# A minibinder for bacterial fluoroacetyl-CoA thioesterase

Target sequence: MDLPLGIKGERSAEVSVSNTAKAMGSGSLEVFATPAMIALMEGAAVQALEPYQASSVGTALDVKHLAATPLGMRVWAVAQLIETERRRLIFSVEAFDEVEKIGEGRHERFLIQDEAFLKKAYAKTTPGAER

Starting binder: EEEPVVLRYKKEEDTIDLNIYYGDHTFLFLYDKRKEKLYARYIKPDKSSPWSKKVKANSDEEILKALMKRALKLMKKYSKEVYEKFVKQYILQ

Predicted complex (target, then binder):
Amino acid sequence: MDLPLGIKGERSAEVSVSNTAKAMGSGSLEVFATPAMIALMEGAAVQALEPYQASSVGTALDVKHLAATPLGMRVWAVAQLIETERRRLIFSVEAFDEVEKIGEGRHERFLIQDEAFLKKAYAKTTPGAER
Amino acid sequence: EEEPVVLRYKKEEDTIDLNIYYGDHTFLFLYDKRKEKLYARYIKPDKSSPWSKKVKANSDEEILKALMKRALKLMKKYSKEVYEKFVKQYILQ
């Protein structure tokens, strides 16, 4: 499967009481949580693949959270495919709030087949499989 | 080498997105129905230019018109090339 380099995806959300650092336990403050920003970035990468019906799983994240965003403000993430090698995909990711860039980095995904991947993961619930 | 301008339209319960990509240019447009607010953002390497304004709209058609009007203005402001290609690809047939 060949995915064109440079394909882009995006996601947006509002900072709400459920995705703050306080709510998610990633900090004590009522600002947009770093893990929520990362989830938004991953979602943007997944969206870039949607026209190609390509299923993938996240395997690595190397991102910086550059600025805080208050409750009620809207945030965006953008992802762009910058490198592929067989089933390995590297995305450049960025995030913004209504005022400025709030995050940036790299995100790695791996192309998979849904049924086979899930079967392997759920095999861990079979008695005697692995410890 | 010919690269098309990519237009992505996305409608969700509370938002409508109209996003445009070409080369290093990224234009994001979103209408938030709850806030009645239109957001626009131009992104290129090392620069982001956000903008927003309250816009009254009573239908998805009015929302799309407002989004398109802002998109054409912003493309023309930041890249004549993107503007001309977009118009050729999506407005003129």

Nothing here is measured: all structures and effects on binding are a model's predictions.

## The sheet and the contacts around target Lys8

Step 1 combines Tyr21Pro in binder strand 2, Gly23Val in the following loop, and His25Tyr and Leu28Val in strand 3. Together they are expected to hurt badly. The original residues engage target Lys8 and Glu10, whereas the variant cannot be placed reliably. Proline lacks a backbone NH and may disrupt the strand, though its effect is not isolated.

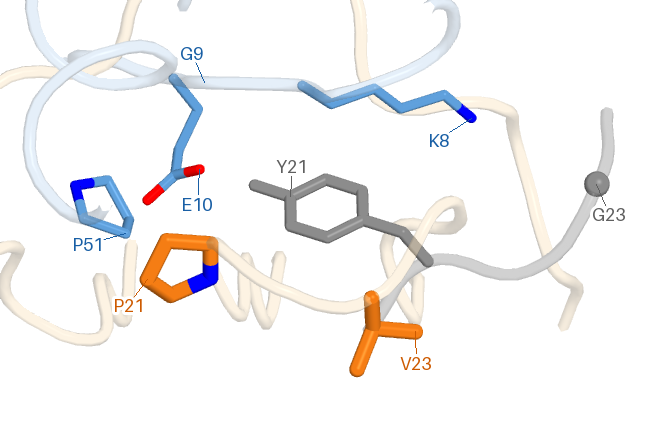
Tyr21Pro and Gly23Val, overlaid on the earlier pose near target Lys8 and Glu10, with old side chains gray, new ones orange and target residues blue. Each close-up shows one of several predicted models, with close polar atoms joined by dashes; the text goes by what most predictions agree on, which may be fewer bonds.

Step 2, Lys37Met in strand 4, leaves the prediction about level. The lysine only grazes target Glu98 and methionine makes no lasting contact, so little seems at stake. Lys37 stays.

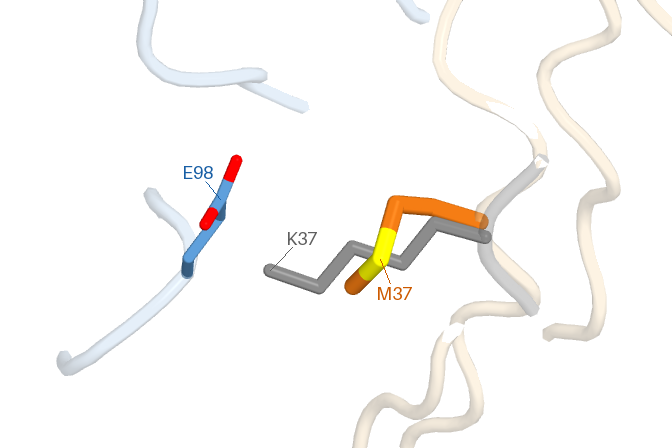
Lys37Met beside target Glu98.

Step 3, Lys10Arg in strand 1, comes out ahead in the prediction and becomes the template for further mutations. Both side chains put a positive charge near target Arg11, so the contacts do not explain the gain.

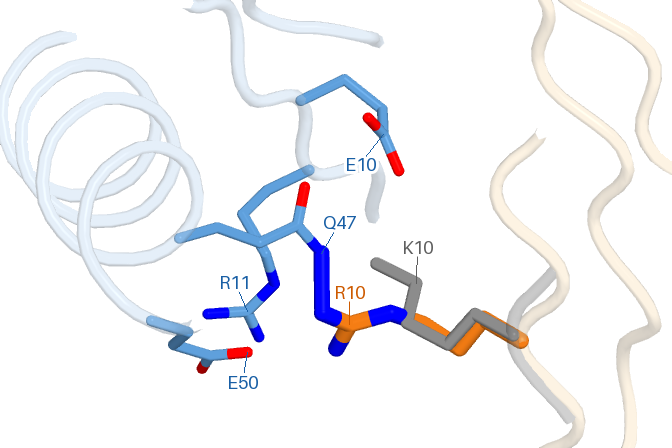
Lys10Arg with target Glu10, Arg11, Gln47 and Glu50.

In step 4, Asn19Lys, Tyr21Ala, His25Glu and Thr26Tyr, across strands 2 and 3, fall far behind in the prediction. Lys19 forms a salt bridge with target Glu10, and Tyr26 reaches target Val78 and Ala79. However, Ala21 gives up the ring against target Lys8 and the hydrogen bond to Glu10, Thr26's bond to Lys8 disappears, and Glu25 is disengaged. These losses may outweigh the additions.

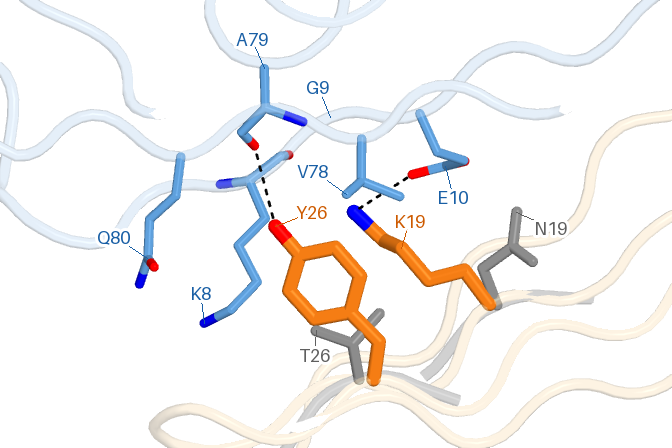
Thr26Tyr and Asn19Lys near target Lys8, Glu10, Val78 and Ala79.

## The patch around target Phe96 and Glu98

Step 5, Ser48Ile in strand 5, is expected to hurt. Isoleucine keeps serine's contact with target Phe96 and adds target Lys101, while binder Arg41 reaches target Trp76. Despite the extra contact, a branched hydrophobic group may be a poor match so near a charged loop.

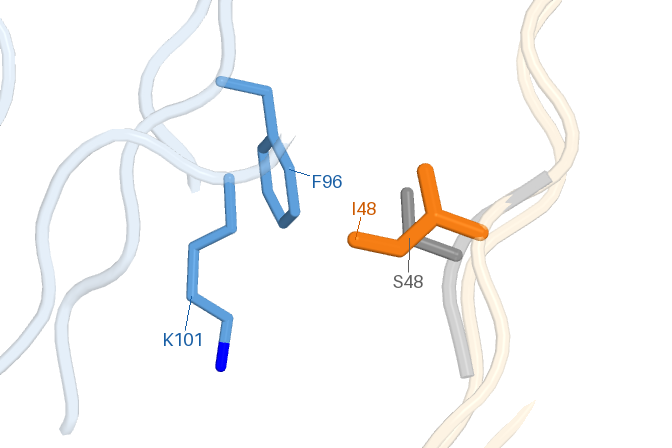
Ser48Ile with target Phe96 and Lys101.

Step 6 brings together Arg10Asn, Thr26Val, Tyr39Asn and Pro50Lys, in strands 1, 3, 4 and 5, and the prediction puts it far behind. No dependable binding mode emerges. Valine lacks the hydroxyl with which Thr26 bonds to target Lys8, and asparagine cannot replace Tyr39's ring against target Arg74, Trp76 and Glu98. Either could contribute.

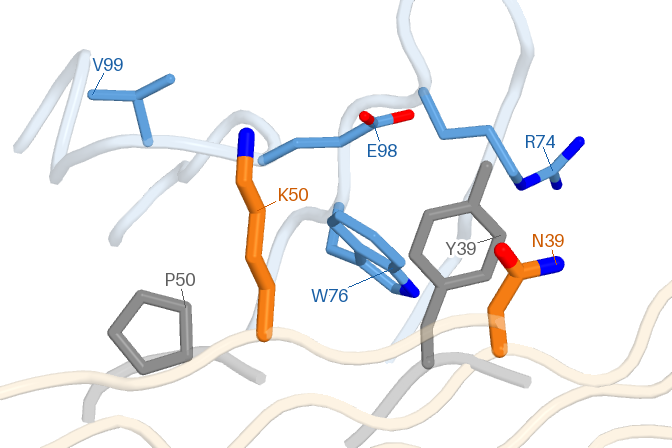
Tyr39Asn and Pro50Lys near target Arg74, Trp76, Glu98 and Val99.

Step 7, Ser48Asn in strand 5, is expected to help and joins the template. Asparagine rests against target Phe96 as serine does, and binder Leu28 loses touch with target Trp76. No added contact explains the gain, but comparison with isoleucine suggests that this position prefers a compact polar group.

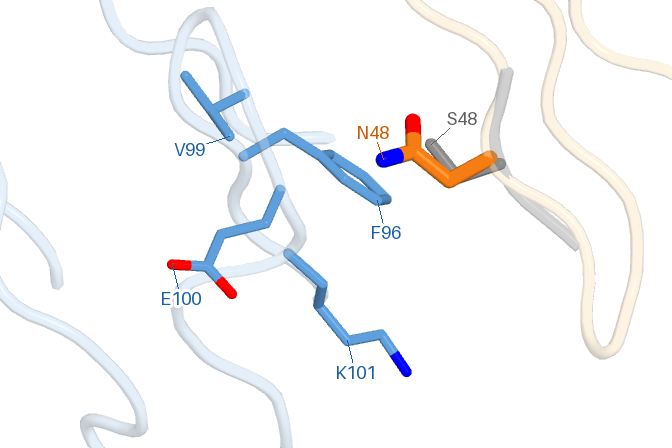
Ser48Asn beside target Phe96 and Lys101.

## The strands facing target Lys8, Glu10 and Arg74

With His25Asn in strand 3, step 8 ends roughly even in the prediction, and His25 stays. Both residues bond to target Lys8 through their backbone, which probably makes the side chain secondary. Binder Leu28 regains target Trp76 without evident benefit.

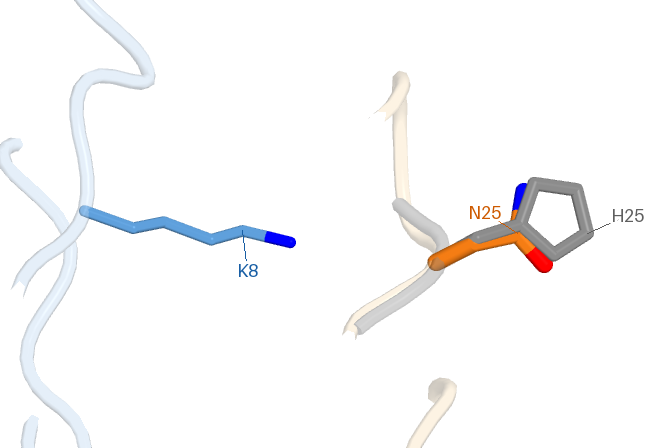
His25Asn beside target Lys8.

Step 9 makes Arg10Gln, Asn19Tyr, Asp32Trp and Tyr39Lys across strands 1 to 4, and is expected to hurt severely. The variant's placement is uncertain. In the template, Arg10 lies against target Gln47, Asn19 bonds to target Glu10, and Asp32 pairs with target Arg74. Removing that acid while putting a lysine at 39, also near Arg74, could turn attraction into repulsion.

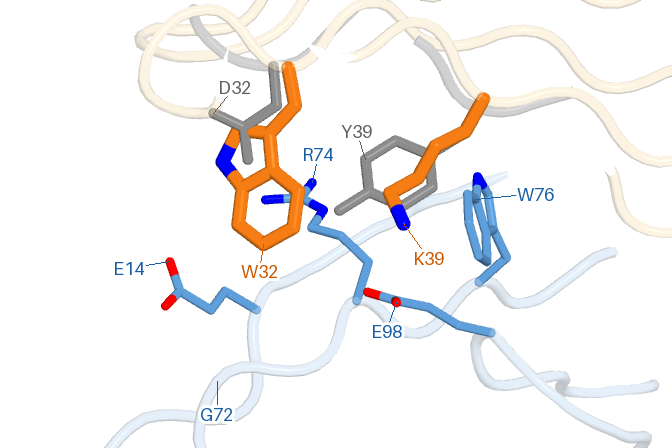
Tyr39Lys and Asp32Trp near target Glu14, Arg74, Trp76 and Glu98.

Step 10 pairs the strand mutations Asn19Ser and Leu30Gln with the loop mutations Asp24Glu and Lys35Gly; it comes out behind in the prediction. Ser19 still bonds to target Glu10, and position 24 remains marginal. Gln30 trades leucine's nonpolar contact with target Arg74 for hydrogen bonds to it and Ser12, while Gly35 loses lysine's links to target Glu14 and Gly72. The new bonds apparently do not compensate.

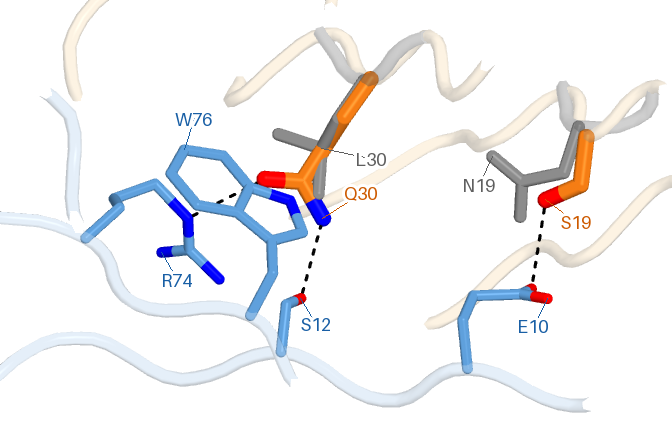
Leu30Gln and Asn19Ser with target Glu10, Ser12, Arg74 and Trp76.

Step 11 combines Arg8Gln and Tyr21Phe, in strands 1 and 2, with Glu61Lys and Leu74Met in the binder's first helix. The set comes out ahead in the prediction and is carried forward. Gln8 keeps the hydrogen bond to target Lys8's backbone, and Phe21 still lies against that lysine, but both give up their links to target Glu10. Binder Arg10 leaves target Gln47 to bond with Glu10's backbone, and Leu28 recovers target Trp76. Arg10 may be taking over from Arg8. The helix positions stay off the interface, and no single mutation can be credited.

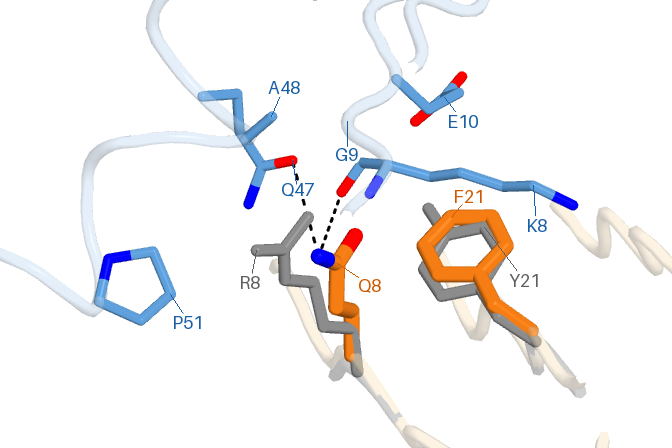
Arg8Gln and Tyr21Phe near target Lys8, Glu10 and Gln47.

## The surface from target Glu14 across Trp76 to Phe96

Step 12, Ile43Trp in strand 4, is expected to hurt. Tryptophan retains isoleucine's contact with target Phe96 and adds a hydrogen bond to target Glu94, while binder Leu28 slips off target Trp76. The bulky ring may shift how the sheets meet.

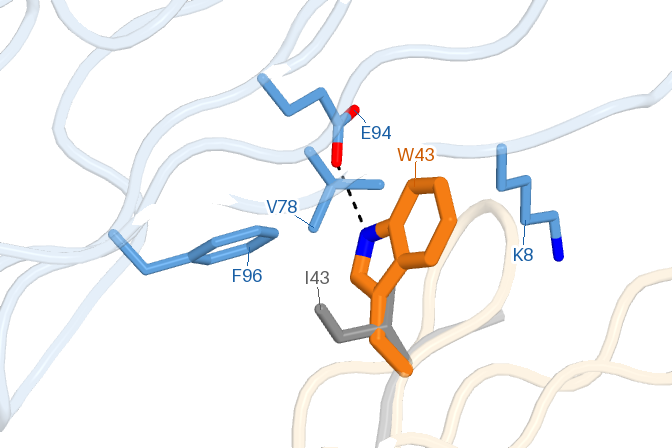
Ile43Trp with target Val78, Glu94 and Phe96.

The loop mutation Lys35His, step 13, makes no real difference to the prediction and is not kept. Lysine's bond to the backbone of target Gly72 gives way to a glancing contact with target Glu14, and binder Leu28 again leaves target Trp76. Neither lost contact seems essential.

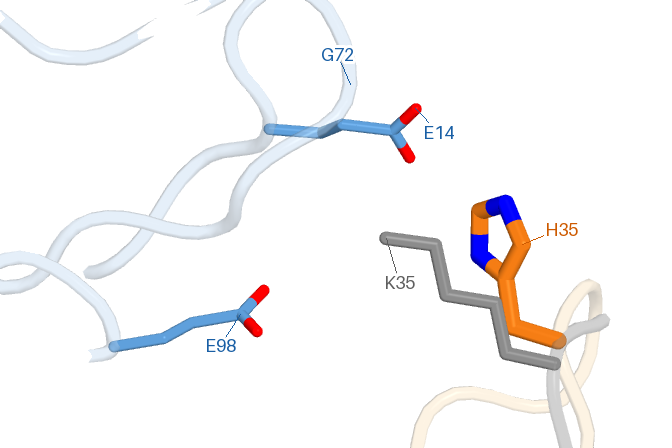
Lys35His near target Glu14, Gly72 and Glu98.

In step 14, Gln8Phe, Phe21Ala, Leu30Met and Tyr39Trp, across strands 1 to 4, trail far behind in the prediction. Phe8 exchanges the bond to target Lys8 for contact with Gln47, and Ala21 offers Lys8 only a methyl group. Met30 reaches target Trp76, but Trp39 loses target Arg74 and the hydrogen bond to Glu98. Binder Arg10 also loses its salt bridge and hydrogen bond to target Glu10. A new bridge from binder Lys35 to Glu98 apparently cannot offset these polar losses.

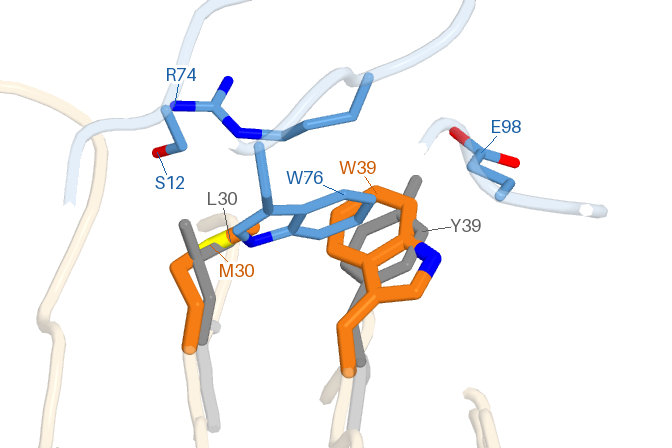
Tyr39Trp and Leu30Met with target Arg74, Trp76 and Glu98.

Step 15 introduces Thr26Val and Leu28Phe in strand 3, Arg34Glu in the next loop, and Arg41Glu in strand 4. It is expected to hurt greatly, and the model finds no convincing arrangement. Arg34 normally pairs with target Glu14, and Arg41 bonds to the backbone of target Asp97, so the new glutamates would face acidic surroundings. Thr26's hydroxyl is also gone, and Phe28 may crowd target Trp76.

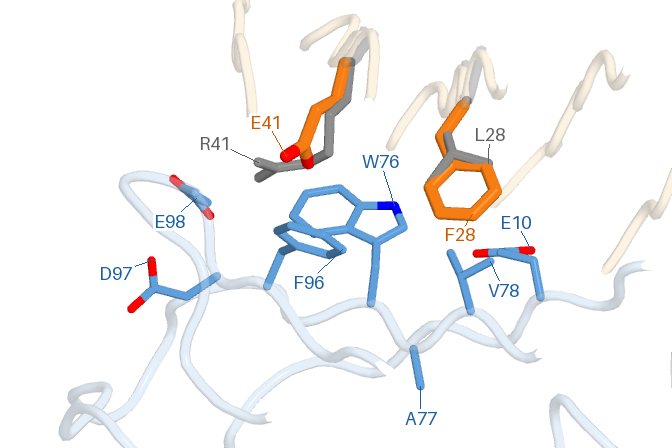
Arg41Glu and Leu28Phe, overlaid on the earlier pose near target Glu10, Trp76, Phe96 and Asp97.

For step 16, the loop mutation Arg34Met, the prediction is essentially unchanged, and Arg34 stays. The salt bridge to target Glu14 vanishes without replacement. Water may compete for such a peripheral pair, leaving it little net value.

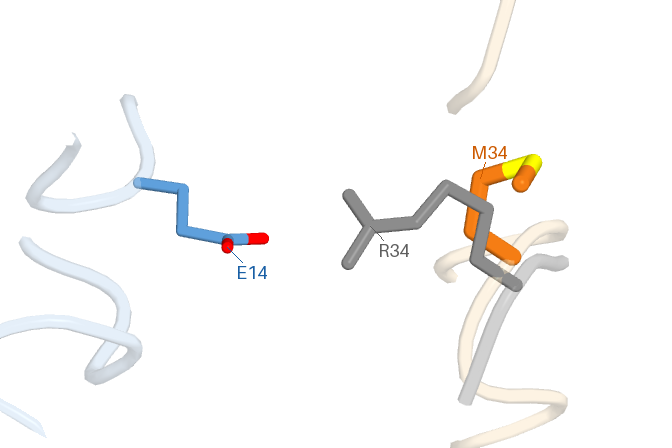
Arg34Met beside target Glu14.

Step 17, Arg41Lys in strand 4, comes out behind in the prediction. Lysine preserves the contacts with target Phe96 and the Asp97 backbone and adds Trp76, while binder Arg10 bonds to target Gln47. No contact is lost to explain the result; arginine's flat guanidinium may simply fit better against Phe96.

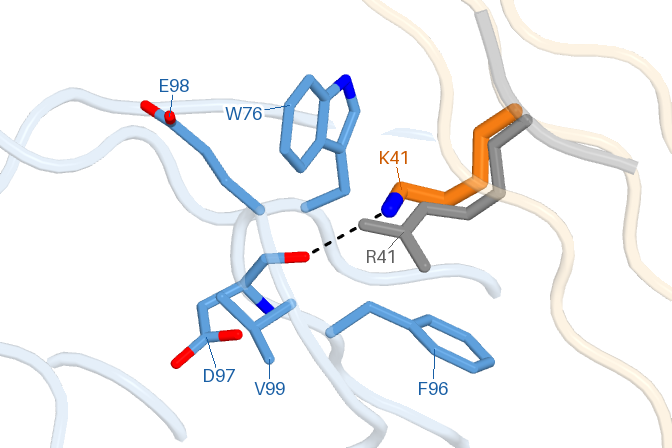
Arg41Lys with target Trp76, Phe96 and Asp97.

Step 18 combines Leu28Val and Leu30Ile in strand 3, Arg34Tyr in the loop, and Ile43Leu in strand 4, and is expected to hurt substantially. Val28 loses target Trp76, which Ile30 picks up, Tyr34 lets go of target Glu14, and Leu43 stays on target Phe96. Binder Phe21 also reaches target Gly9. Since the lost contacts seem dispensable in other steps, altered side-chain shape is a plausible, unproven cause.

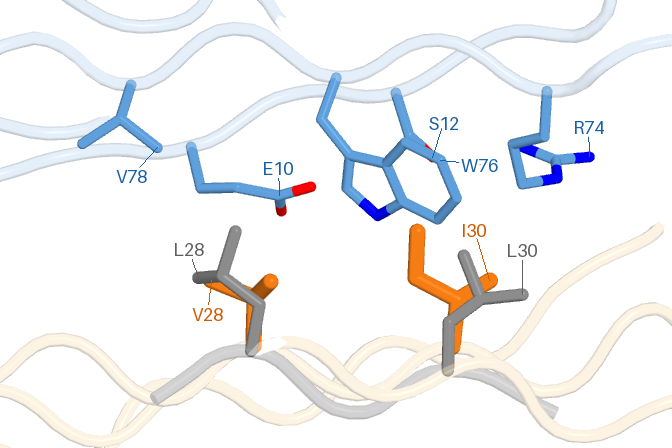
Leu30Ile and Leu28Val near target Glu10, Arg74 and Trp76.

## What the predictions favor

The best design is the template from step 11, carrying Arg8Gln, Lys10Arg, Tyr21Phe, Ser48Asn, Glu61Lys and Leu74Met. It comes out far ahead of the start in the prediction, with a confidently modelled interface.

Final binder: EEEPVVLQYRKEEDTIDLNIFYGDHTFLFLYDKRKEKLYARYIKPDKNSPWSKKVKANSDKEILKALMKRALKMMKKYSKEVYEKFVKQYILQ

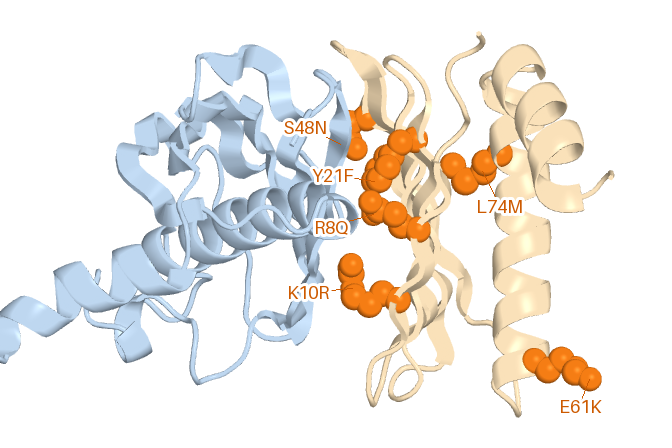
The final complex, with the target pale blue, the binder pale orange and side chains that differ from the start as orange spheres.

The predictions favor a binder sheet that meets target Lys8 with backbone hydrogen bonds from positions 23 and 25, polar Gln8 and Thr26, and an aromatic ring at 21. Binder Arg10 and Asn19 serve target Glu10. Across target Arg74, Trp76 and Glu98, the favored set is Leu28, Leu30, acidic Asp32 and Tyr39. Many of these preferences rest on combined mutations and remain tentative.

Single mutations give clearer guidance: arginine over lysine at binder positions 10 and 41, isoleucine over tryptophan at 43, and polar asparagine at 48, with the last three surrounding target Phe96. Binder positions 25, 34, 35 and 37 tolerate the individual replacements tried.

The predictions argue against extra hydrophobic bulk around target Phe96 and, less firmly, against removing the ring at binder position 21 or 39, or placing acids opposite target Glu14 and Asp97. Added contacts alone do not promise better predicted binding.